A tyrosine on a strand of acylphosphatase from Proteiniclasticum lay within reach of both chains of the antibody Fv studied here, in a site built from several strands and a helix. Every structure and binding outcome below was predicted by computation, and none came from an assay.

Target sequence: MKRYLIIFQGRVQGVGFRFFTYETATRLKMTGKVRNMTNGHVECEIQGEPEAFQRFFALIMKGNGFLKIEDYTLKELPVVSEEQSFKIVG

Starting Fv: VH: QVQLVQSGAEVKKPGASVKVSCKAFGYTFTSYYIHWVRQAPGQGLEWVGWINTKSGETNYAQKFQGRVTMTRDTSISTAYMELSRLRSDDTAVYYCARRPETKLQPDIWGQGTMVTVSS VL: DIQMTQSPSSVSASVGDRVTIACRASESLVLTLNWYQQRPGKAPQLLIYANTKLYSGVPSRFSGSGSGTDFTLTINSLQPEDFATYYCQQADLNGTTFGGGTKLEIK

Computed backbone of the complex, before any changes:
Amino acid sequence: MKRYLIIFQGRVQGVGFRFFTYETATRLKMTGKVRNMTNGHVECEIQGEPEAFQRFFALIMKGNGFLKIEDYTLKELPVVSEEQSFKIVG
Amino acid sequence: QVQLVQSGAEVKKPGASVKVSCKAFGYTFTSYYIHWVRQAPGQGLEWVGWINTKSGETNYAQKFQGRVTMTRDTSISTAYMELSRLRSDDTAVYYCARRPETKLQPDIWGQGTMVTVSS
Amino acid sequence: DIQMTQSPSSVSASVGDRVTIACRASESLVLTLNWYQQRPGKAPQLLIYANTKLYSGVPSRFSGSGSGTDFTLTINSLQPEDFATYYCQQADLNGTTFGGGTKLEIK
Repeated sequence: MKRYLIIFQGRVQGVGFRFFTYETATRLKMTGKVRNMTNGHVECEIQGEPEAFQRFFALIMKGNGFLKIEDYTLKELPVVSEEQSFKIVG
Repeated sequence: QVQLVQSGAEVKKPGASVKVSCKAFGYTFTSYYIHWVRQAPGQGLEWVGWINTKSGETNYAQKFQGRVTMTRDTSISTAYMELSRLRSDDTAVYYCARRPETKLQPDIWGQGTMVTVSS
Repeated sequence: DIQMTQSPSSVSASVGDRVTIACRASESLVLTLNWYQQRPGKAPQLLIYANTKLYSGVPSRFSGSGSGTDFTLTINSLQPEDFATYYCQQADLNGTTFGGGTKLEIK
């Protein structure tokens, strides 16, 4: 079980990215949250088993046809115990 | 100055093991993963695996699973790759490369270690 | 696993030329495509990361472009020190895959 903070930059707001992220995470049985930041970035905390992360990152980085991710950063976070779902929070 | 310095060339017989070291200088060792990549003579680059130097967690390419062990010693900022049951097609230059924990691309590479396997 | 195919396997060009090198991925990539230069007898050096971003200290004559499955490294105004082999690489959290390489030879 691992948790990451990912900050996505680019054309990532107003293009269905948060919903795409929520849908992808839920399908992979991952938990966490995603929100738009006031600076135009998207902040995502994502938690799950190691195998799920590889598929999650691959699918997110492949995109949904409308978004353009121009850069990202990663930071490992402490696991949040008993988190049950992935949520869009702002 | 940021650099990775690897141990010297090795000559081994088939069936033996080799352990290559990679010592880091000029940066915070535990803020970077270490990747191992090999290159057979006249051939391209082949990823062997990585180690998270902070946690000790490893990930090996499927081809090497069961034959490779990656370790590190954070007190001396050194990563190691051990390859067992050597065969002639393991003859290659073995590189270590660091990857920032916040990114996915290796940026600084060691000078390489030639490992020759011959009967 | 994602497979990376480079073309051509080698190319000859003159100093001052514009050279393009292609890389194709078996799956669509976003921000996970990198380019490396390897001079004879030397370790690889990072040129381009995240598909298009120039690594620190790399001359501006190098550029990366492309999207989806098709990517290009371009060298504008080729210099003698650019004689090398070039590799594309896909990276993700589980691992990485290199292309087969393109050897750039100066005429």

Binder residues are marked HC (heavy chain) or LC (light chain), and unmarked residues belong to the target. Numbering runs sequentially along each chain.

## Step 1: HC Lys103 to Phe

Predicted affinity after HC Lys103 to Phe stood far below that of the starting design, which remained the running best. This CDR-H3 lysine had formed a salt bridge with target Asp71 and a hydrogen bond to the backbone of Tyr72. A phenyl ring could supply neither, and the variant could not be placed reliably on the target.

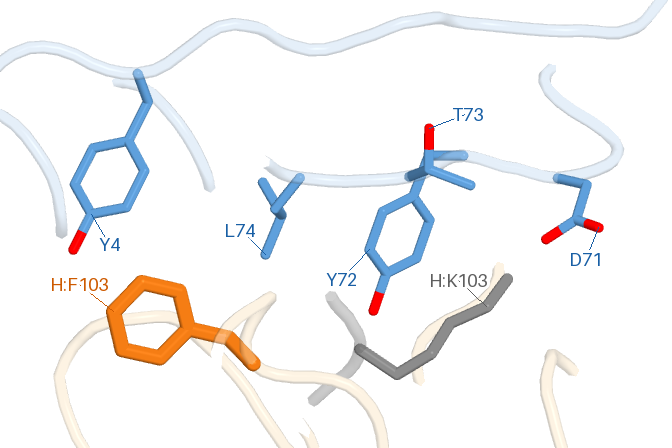
HC Lys103 to Phe is overlaid on the earlier pose near Asp71 and Tyr72, with the old side chain gray, the new one orange and target residues blue. The close-ups each come from a single predicted structure, whose polar contacts are dashed; the text goes by what most predictions agree on, which may be fewer bonds.

## Step 2: LC Asn94 to His

LC Asn94 to His yielded a binder predicted to be roughly equivalent to the running best, and it was not kept. In CDR-L3, the asparagine had hydrogen-bonded to target Gln54 and rested against it. Histidine instead lay against Pro50 and bonded to its backbone, apparently an even trade along the helix.

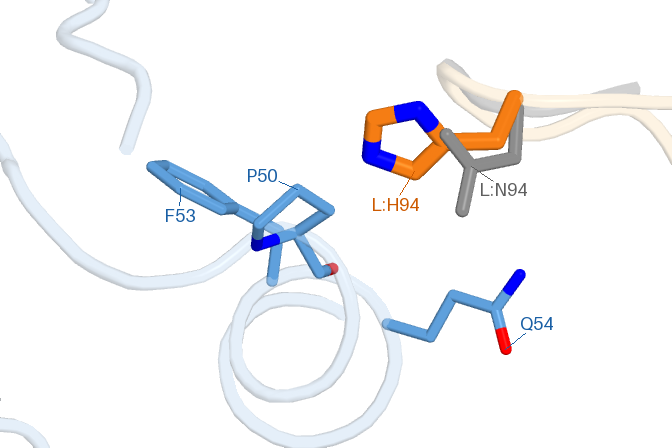
LC Asn94 to His appears beside target Pro50 and Gln54, with the old binder overlaid on the new pose.

## Step 3: LC Leu93 to Tyr

For the LC Leu93 to Tyr variant, computed affinity declined. The CDR-L3 leucine had nestled against target Phe53 and Gln54, whereas tyrosine gave no dependable binding geometry. Its larger, polar-tipped ring may have fitted poorly beside the helix, and leucine stayed.

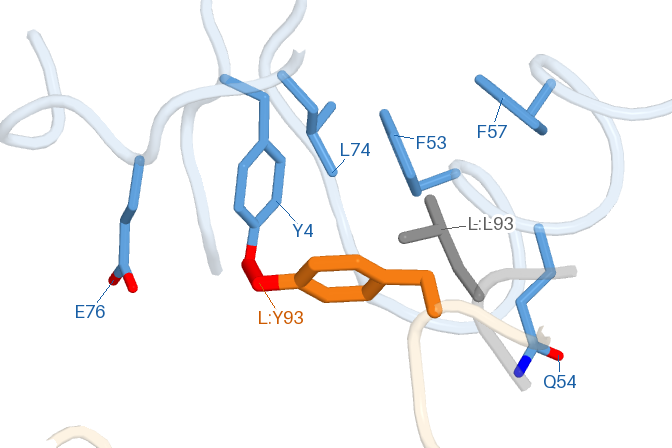
LC Leu93 to Tyr is shown among target Tyr4, Phe53, Gln54 and Leu74.

## Step 4: HC Lys103 to Tyr

Modelled affinity after HC Lys103 to Tyr fell far below that of the running best. Tyrosine could donate a hydrogen bond but had no positive charge to pair with target Asp71. No convincing complex emerged, and lysine was retained.

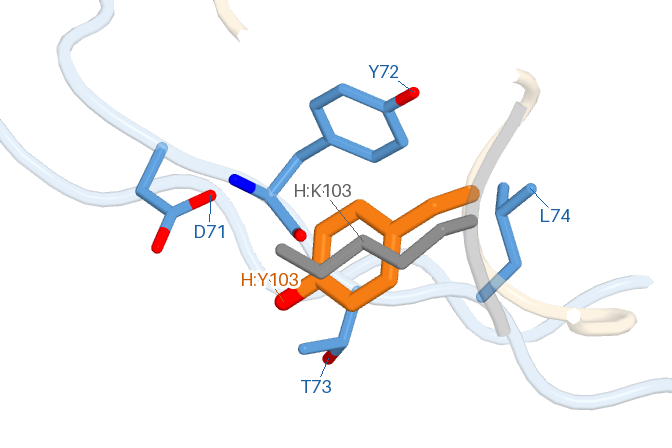
HC Lys103 to Tyr is overlaid on the earlier pose near target Asp71 and Tyr72.

## Step 5: HC Leu104 to Gln, LC Ser28 to Glu, LC Asn94 to Trp

Together, HC Leu104 to Gln, LC Ser28 to Glu and LC Asn94 to Trp yielded a tighter predicted binder, which became the running best. HC Leu104 had pressed against target Phe57, Tyr72 and Leu74, while glutamine only grazed Leu74. LC Ser28 had brushed Lys62, and glutamate found no steady partner. LC Trp94 replaced the hydrogen bonds to Gln54 with packing against Pro50 and Gln54.

The whole Fv also shifted. HC Glu101 gained a salt bridge with target Lys75 and HC Thr102 met Thr73, although HC Lys54 approached the like charge of Lys75 and CDR-L1 lost its hold on Met61 and Ile69. No single mutation could be credited with the gain.

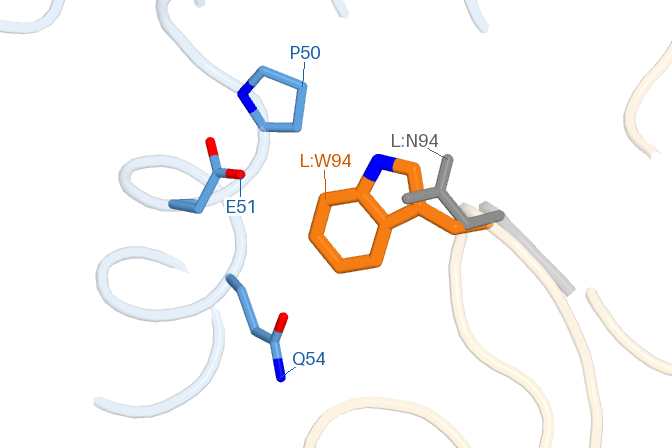
LC Asn94 to Trp appears beside target Pro50 and Gln54, with the old binder overlaid on the new pose.

## Step 6: HC Lys103 to Trp

For the HC Lys103 to Trp variant, predicted affinity dropped sharply. The lysine's salt bridge to target Asp71 had survived the shift, and an uncharged indole could not replace it. The variant had no credible placement and was discarded.

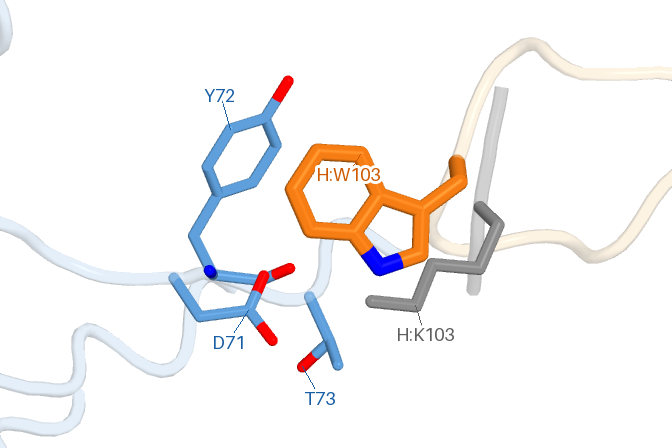
HC Lys103 to Trp is overlaid on the earlier pose near target Asp71, Tyr72 and Thr73.

## Step 7: HC Lys103 to Trp, LC Leu93 to Met, LC Trp94 to Tyr

Computed affinity after HC Lys103 to Trp, LC Leu93 to Met and LC Trp94 to Tyr stood far below that of the running best, so none was kept. The two LC residues had covered target Tyr4, Pro50, Phe53, Gln54 and Leu74, but the new complex was too uncertain to interpret. Because the HC mutation had been so damaging alone, the other two could not be judged.

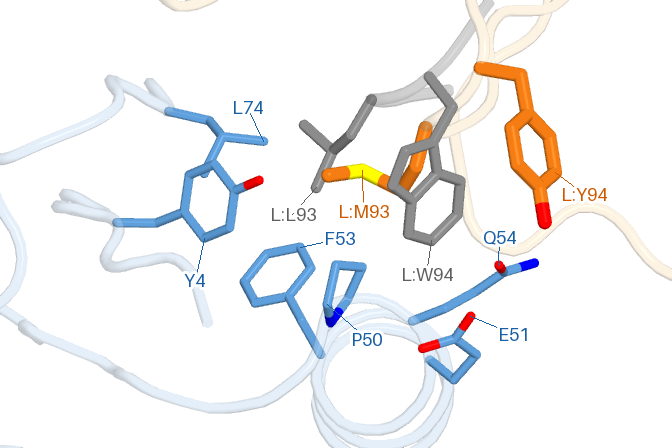
LC Leu93 to Met and LC Trp94 to Tyr are overlaid on the earlier pose near target Tyr4, Pro50, Phe53 and Gln54.

## Step 8: LC Val30 to Phe

LC Val30 to Phe produced a tighter modelled binder and was carried forward. This CDR-L1 valine had touched target Gln54, Phe57 and Ala58, while phenylalanine lay farther along the helix, against Ala58, Met61 and Lys62. Neighbouring LC Leu31 left Phe57 and Leu74 for Met61, Ile69 and Glu70, and LC Lys53 lost a hydrogen bond to the Glu70 backbone. Nonpolar packing around Met61 probably outweighed the losses.

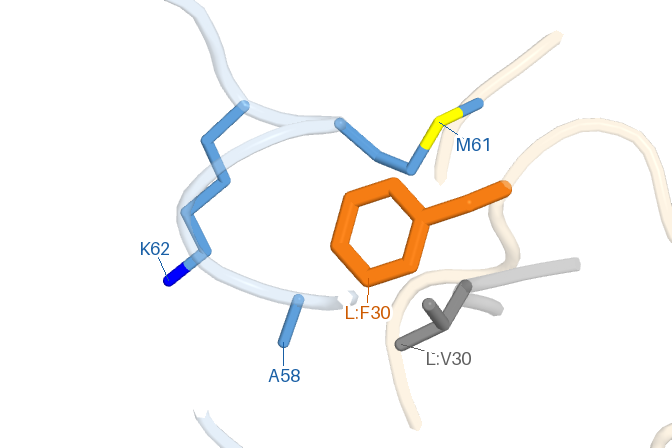
LC Val30 to Phe appears beside target Ala58, Met61 and Lys62, with the old binder overlaid on the new pose.

## Step 9: LC Leu31 to Asn

For the LC Leu31 to Asn variant, expected affinity declined steeply. Leucine had sat among target Met61, Ile69, Glu70 and Tyr72, where helix and strand met. A polar amide was presumably ill suited to this largely hydrophobic patch. The variant settled into no reliable pose, and leucine stayed.

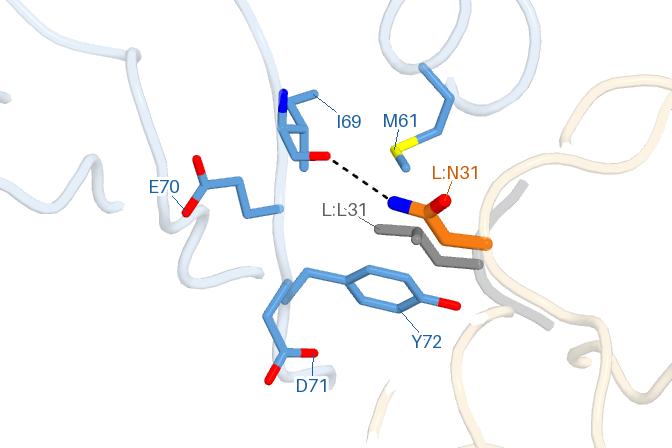
LC Leu31 to Asn is shown among target Met61, Ile69 and Tyr72.

## Step 10: LC Phe30 to Ile, LC Thr32 to Asn, LC Trp94 to Arg

Predicted affinity after LC Phe30 to Ile, LC Thr32 to Asn and LC Trp94 to Arg stood below that of the running best. Isoleucine held target Met61 but lost Ala58 and Lys62, and asparagine skimmed Tyr72 as threonine had. Arginine scarcely reached Gln54, whereas tryptophan had by now lain against Phe53 and Gln54. Although HC Gln104 gained packing with Leu74, losing both rings may have cost more, and the set was dropped.

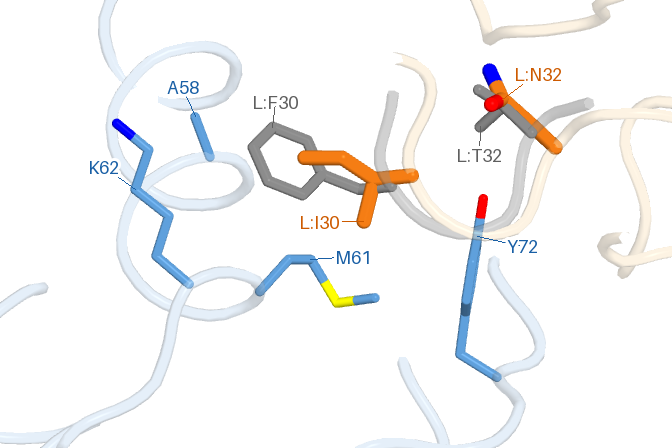
LC Phe30 to Ile and LC Thr32 to Asn are shown with target Ala58, Met61, Lys62 and Tyr72.

## Step 11: HC Glu57 to Arg

HC Glu57 to Arg yielded a looser predicted binder and was not adopted. The CDR-H2 glutamate had formed a salt bridge with target Lys2, despite lying near Glu76. Arginine gained no bridge to Glu76 and put a positive charge beside Lys2, likely turning attraction into repulsion.

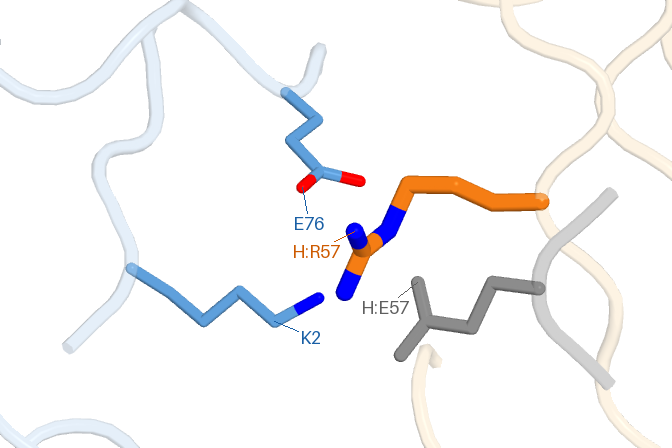
HC Glu57 to Arg is shown with target Lys2 and Glu76.

## Step 12: LC Glu28 to Ser, LC Phe30 to Val, LC Trp94 to Arg

With LC Glu28 to Ser, LC Phe30 to Val and LC Trp94 to Arg, computed affinity declined, leaving the running best unchanged. Serine lost a glancing contact with target Lys62, valine moved back to Gln54 and Phe57, and arginine had no lasting partner. LC Leu31 also let go of Glu70. Lost aromatic packing was again a plausible cause, though the effects could not be separated.

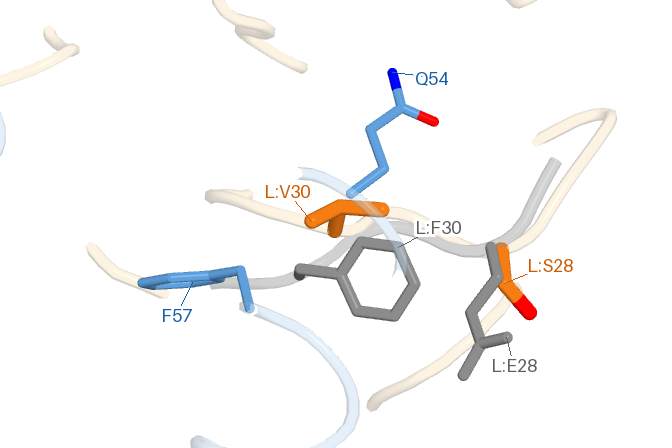
LC Phe30 to Val and LC Glu28 to Ser appear with target Gln54 and Phe57, with the old binder overlaid on the new pose.

## Step 13: HC Lys103 to Val

Modelled affinity after HC Lys103 to Val stood below that of the running best, so lysine remained. Valine gave up the bonds to target Asp71 and Tyr72 and merely brushed Leu74, while the LC Phe30 backbone gained a hydrogen bond to Tyr72. The decline was milder than with the aromatic replacements, suggesting that their bulk had added to the cost of losing the charge.

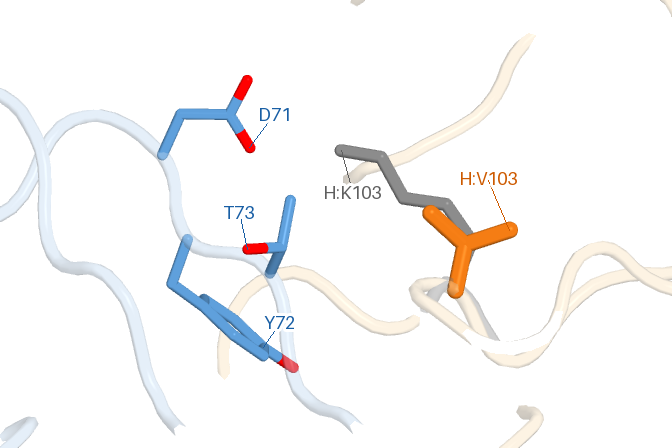
HC Lys103 to Val is shown with target Asp71, Tyr72 and Thr73.

## Step 14: LC Leu93 to Ile

LC Leu93 to Ile gave a binder predicted to be tighter, and it became the running best. Both isomers rested against target Tyr4, Phe53 and Leu74, so the contacts did not explain the gain.

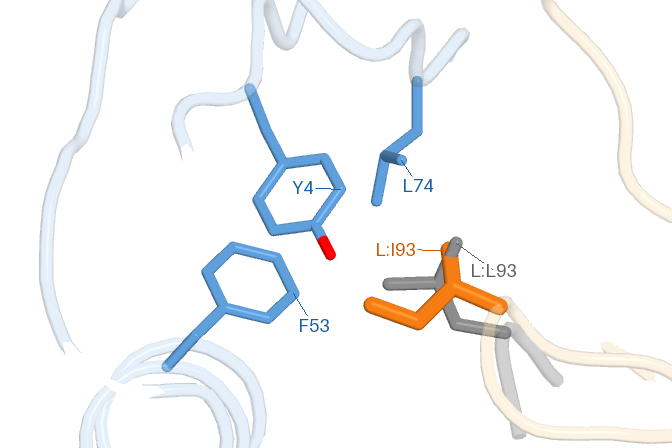
LC Leu93 to Ile is shown among target Tyr4, Phe53 and Leu74.

## Step 15: LC Leu31 to Asn

For LC Leu31 to Asn in this new background, predicted affinity fell heavily, and the mutation was discarded. Leucine had still occupied the patch formed by target Met61, Ile69, Glu70 and Tyr72. Asparagine again left the Fv without a trustworthy placement, supporting the case for a hydrophobic residue there.

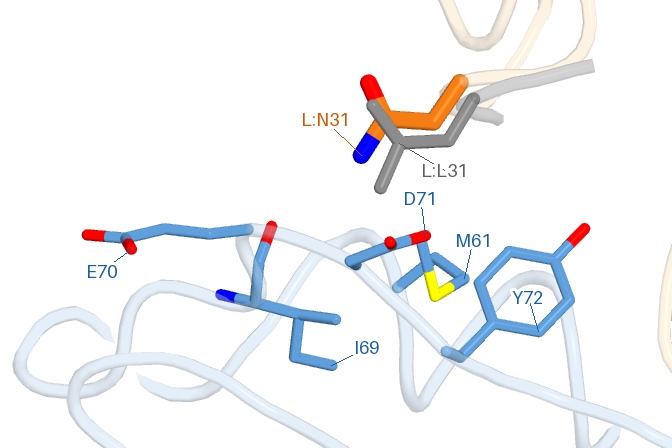
LC Leu31 to Asn is shown beside target Met61, Ile69, Glu70 and Tyr72.

## What the target favored

The best design came from step 14 and carried HC Leu104 to Gln, LC Ser28 to Glu, LC Val30 to Phe, LC Leu93 to Ile and LC Asn94 to Trp. Its predicted binding was far better than that of the starting Fv, with moderate confidence in the modelled interface.

Final Fv: VH: QVQLVQSGAEVKKPGASVKVSCKAFGYTFTSYYIHWVRQAPGQGLEWVGWINTKSGETNYAQKFQGRVTMTRDTSISTAYMELSRLRSDDTAVYYCARRPETKQQPDIWGQGTMVTVSS VL: DIQMTQSPSSVSASVGDRVTIACRASEELFLTLNWYQQRPGKAPQLLIYANTKLYSGVPSRFSGSGSGTDFTLTINSLQPEDFATYYCQQADIWGTTFGGGTKLEIK

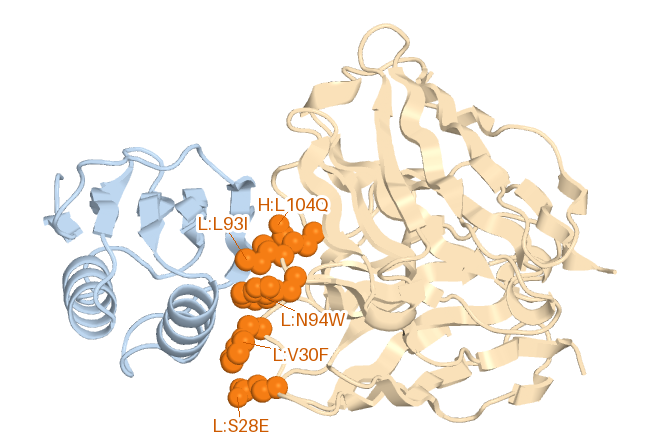
The final complex is shown with the target pale blue, the binder pale orange and the side chains that differ from the start as orange spheres.

Along the target's strands, the predictions favored complementary charges: lysine at HC 103 for Asp71 and glutamate at HC 57 for Lys2. The final model also paired HC Glu101 with Lys75 and LC Glu28 with the helix residue Lys62, while HC Thr102 and HC Gln104 hydrogen-bonded to the Leu74 backbone, though none of these was tested alone.

On and beside the helix, the predictions favored nonpolar side chains: phenylalanine at LC 30 and leucine at LC 31 around Met61, and isoleucine at LC 93 against Tyr4, Phe53 and Leu74. Tryptophan at LC 94 covered Phe53 and Gln54, but its contribution was never isolated. The changes to avoid, by these predictions, were an uncharged and especially an aromatic residue at HC 103, charge reversal at HC 57, a polar amide at LC 31, tyrosine at LC 93, and the joint loss of the rings at LC 30 and LC 94.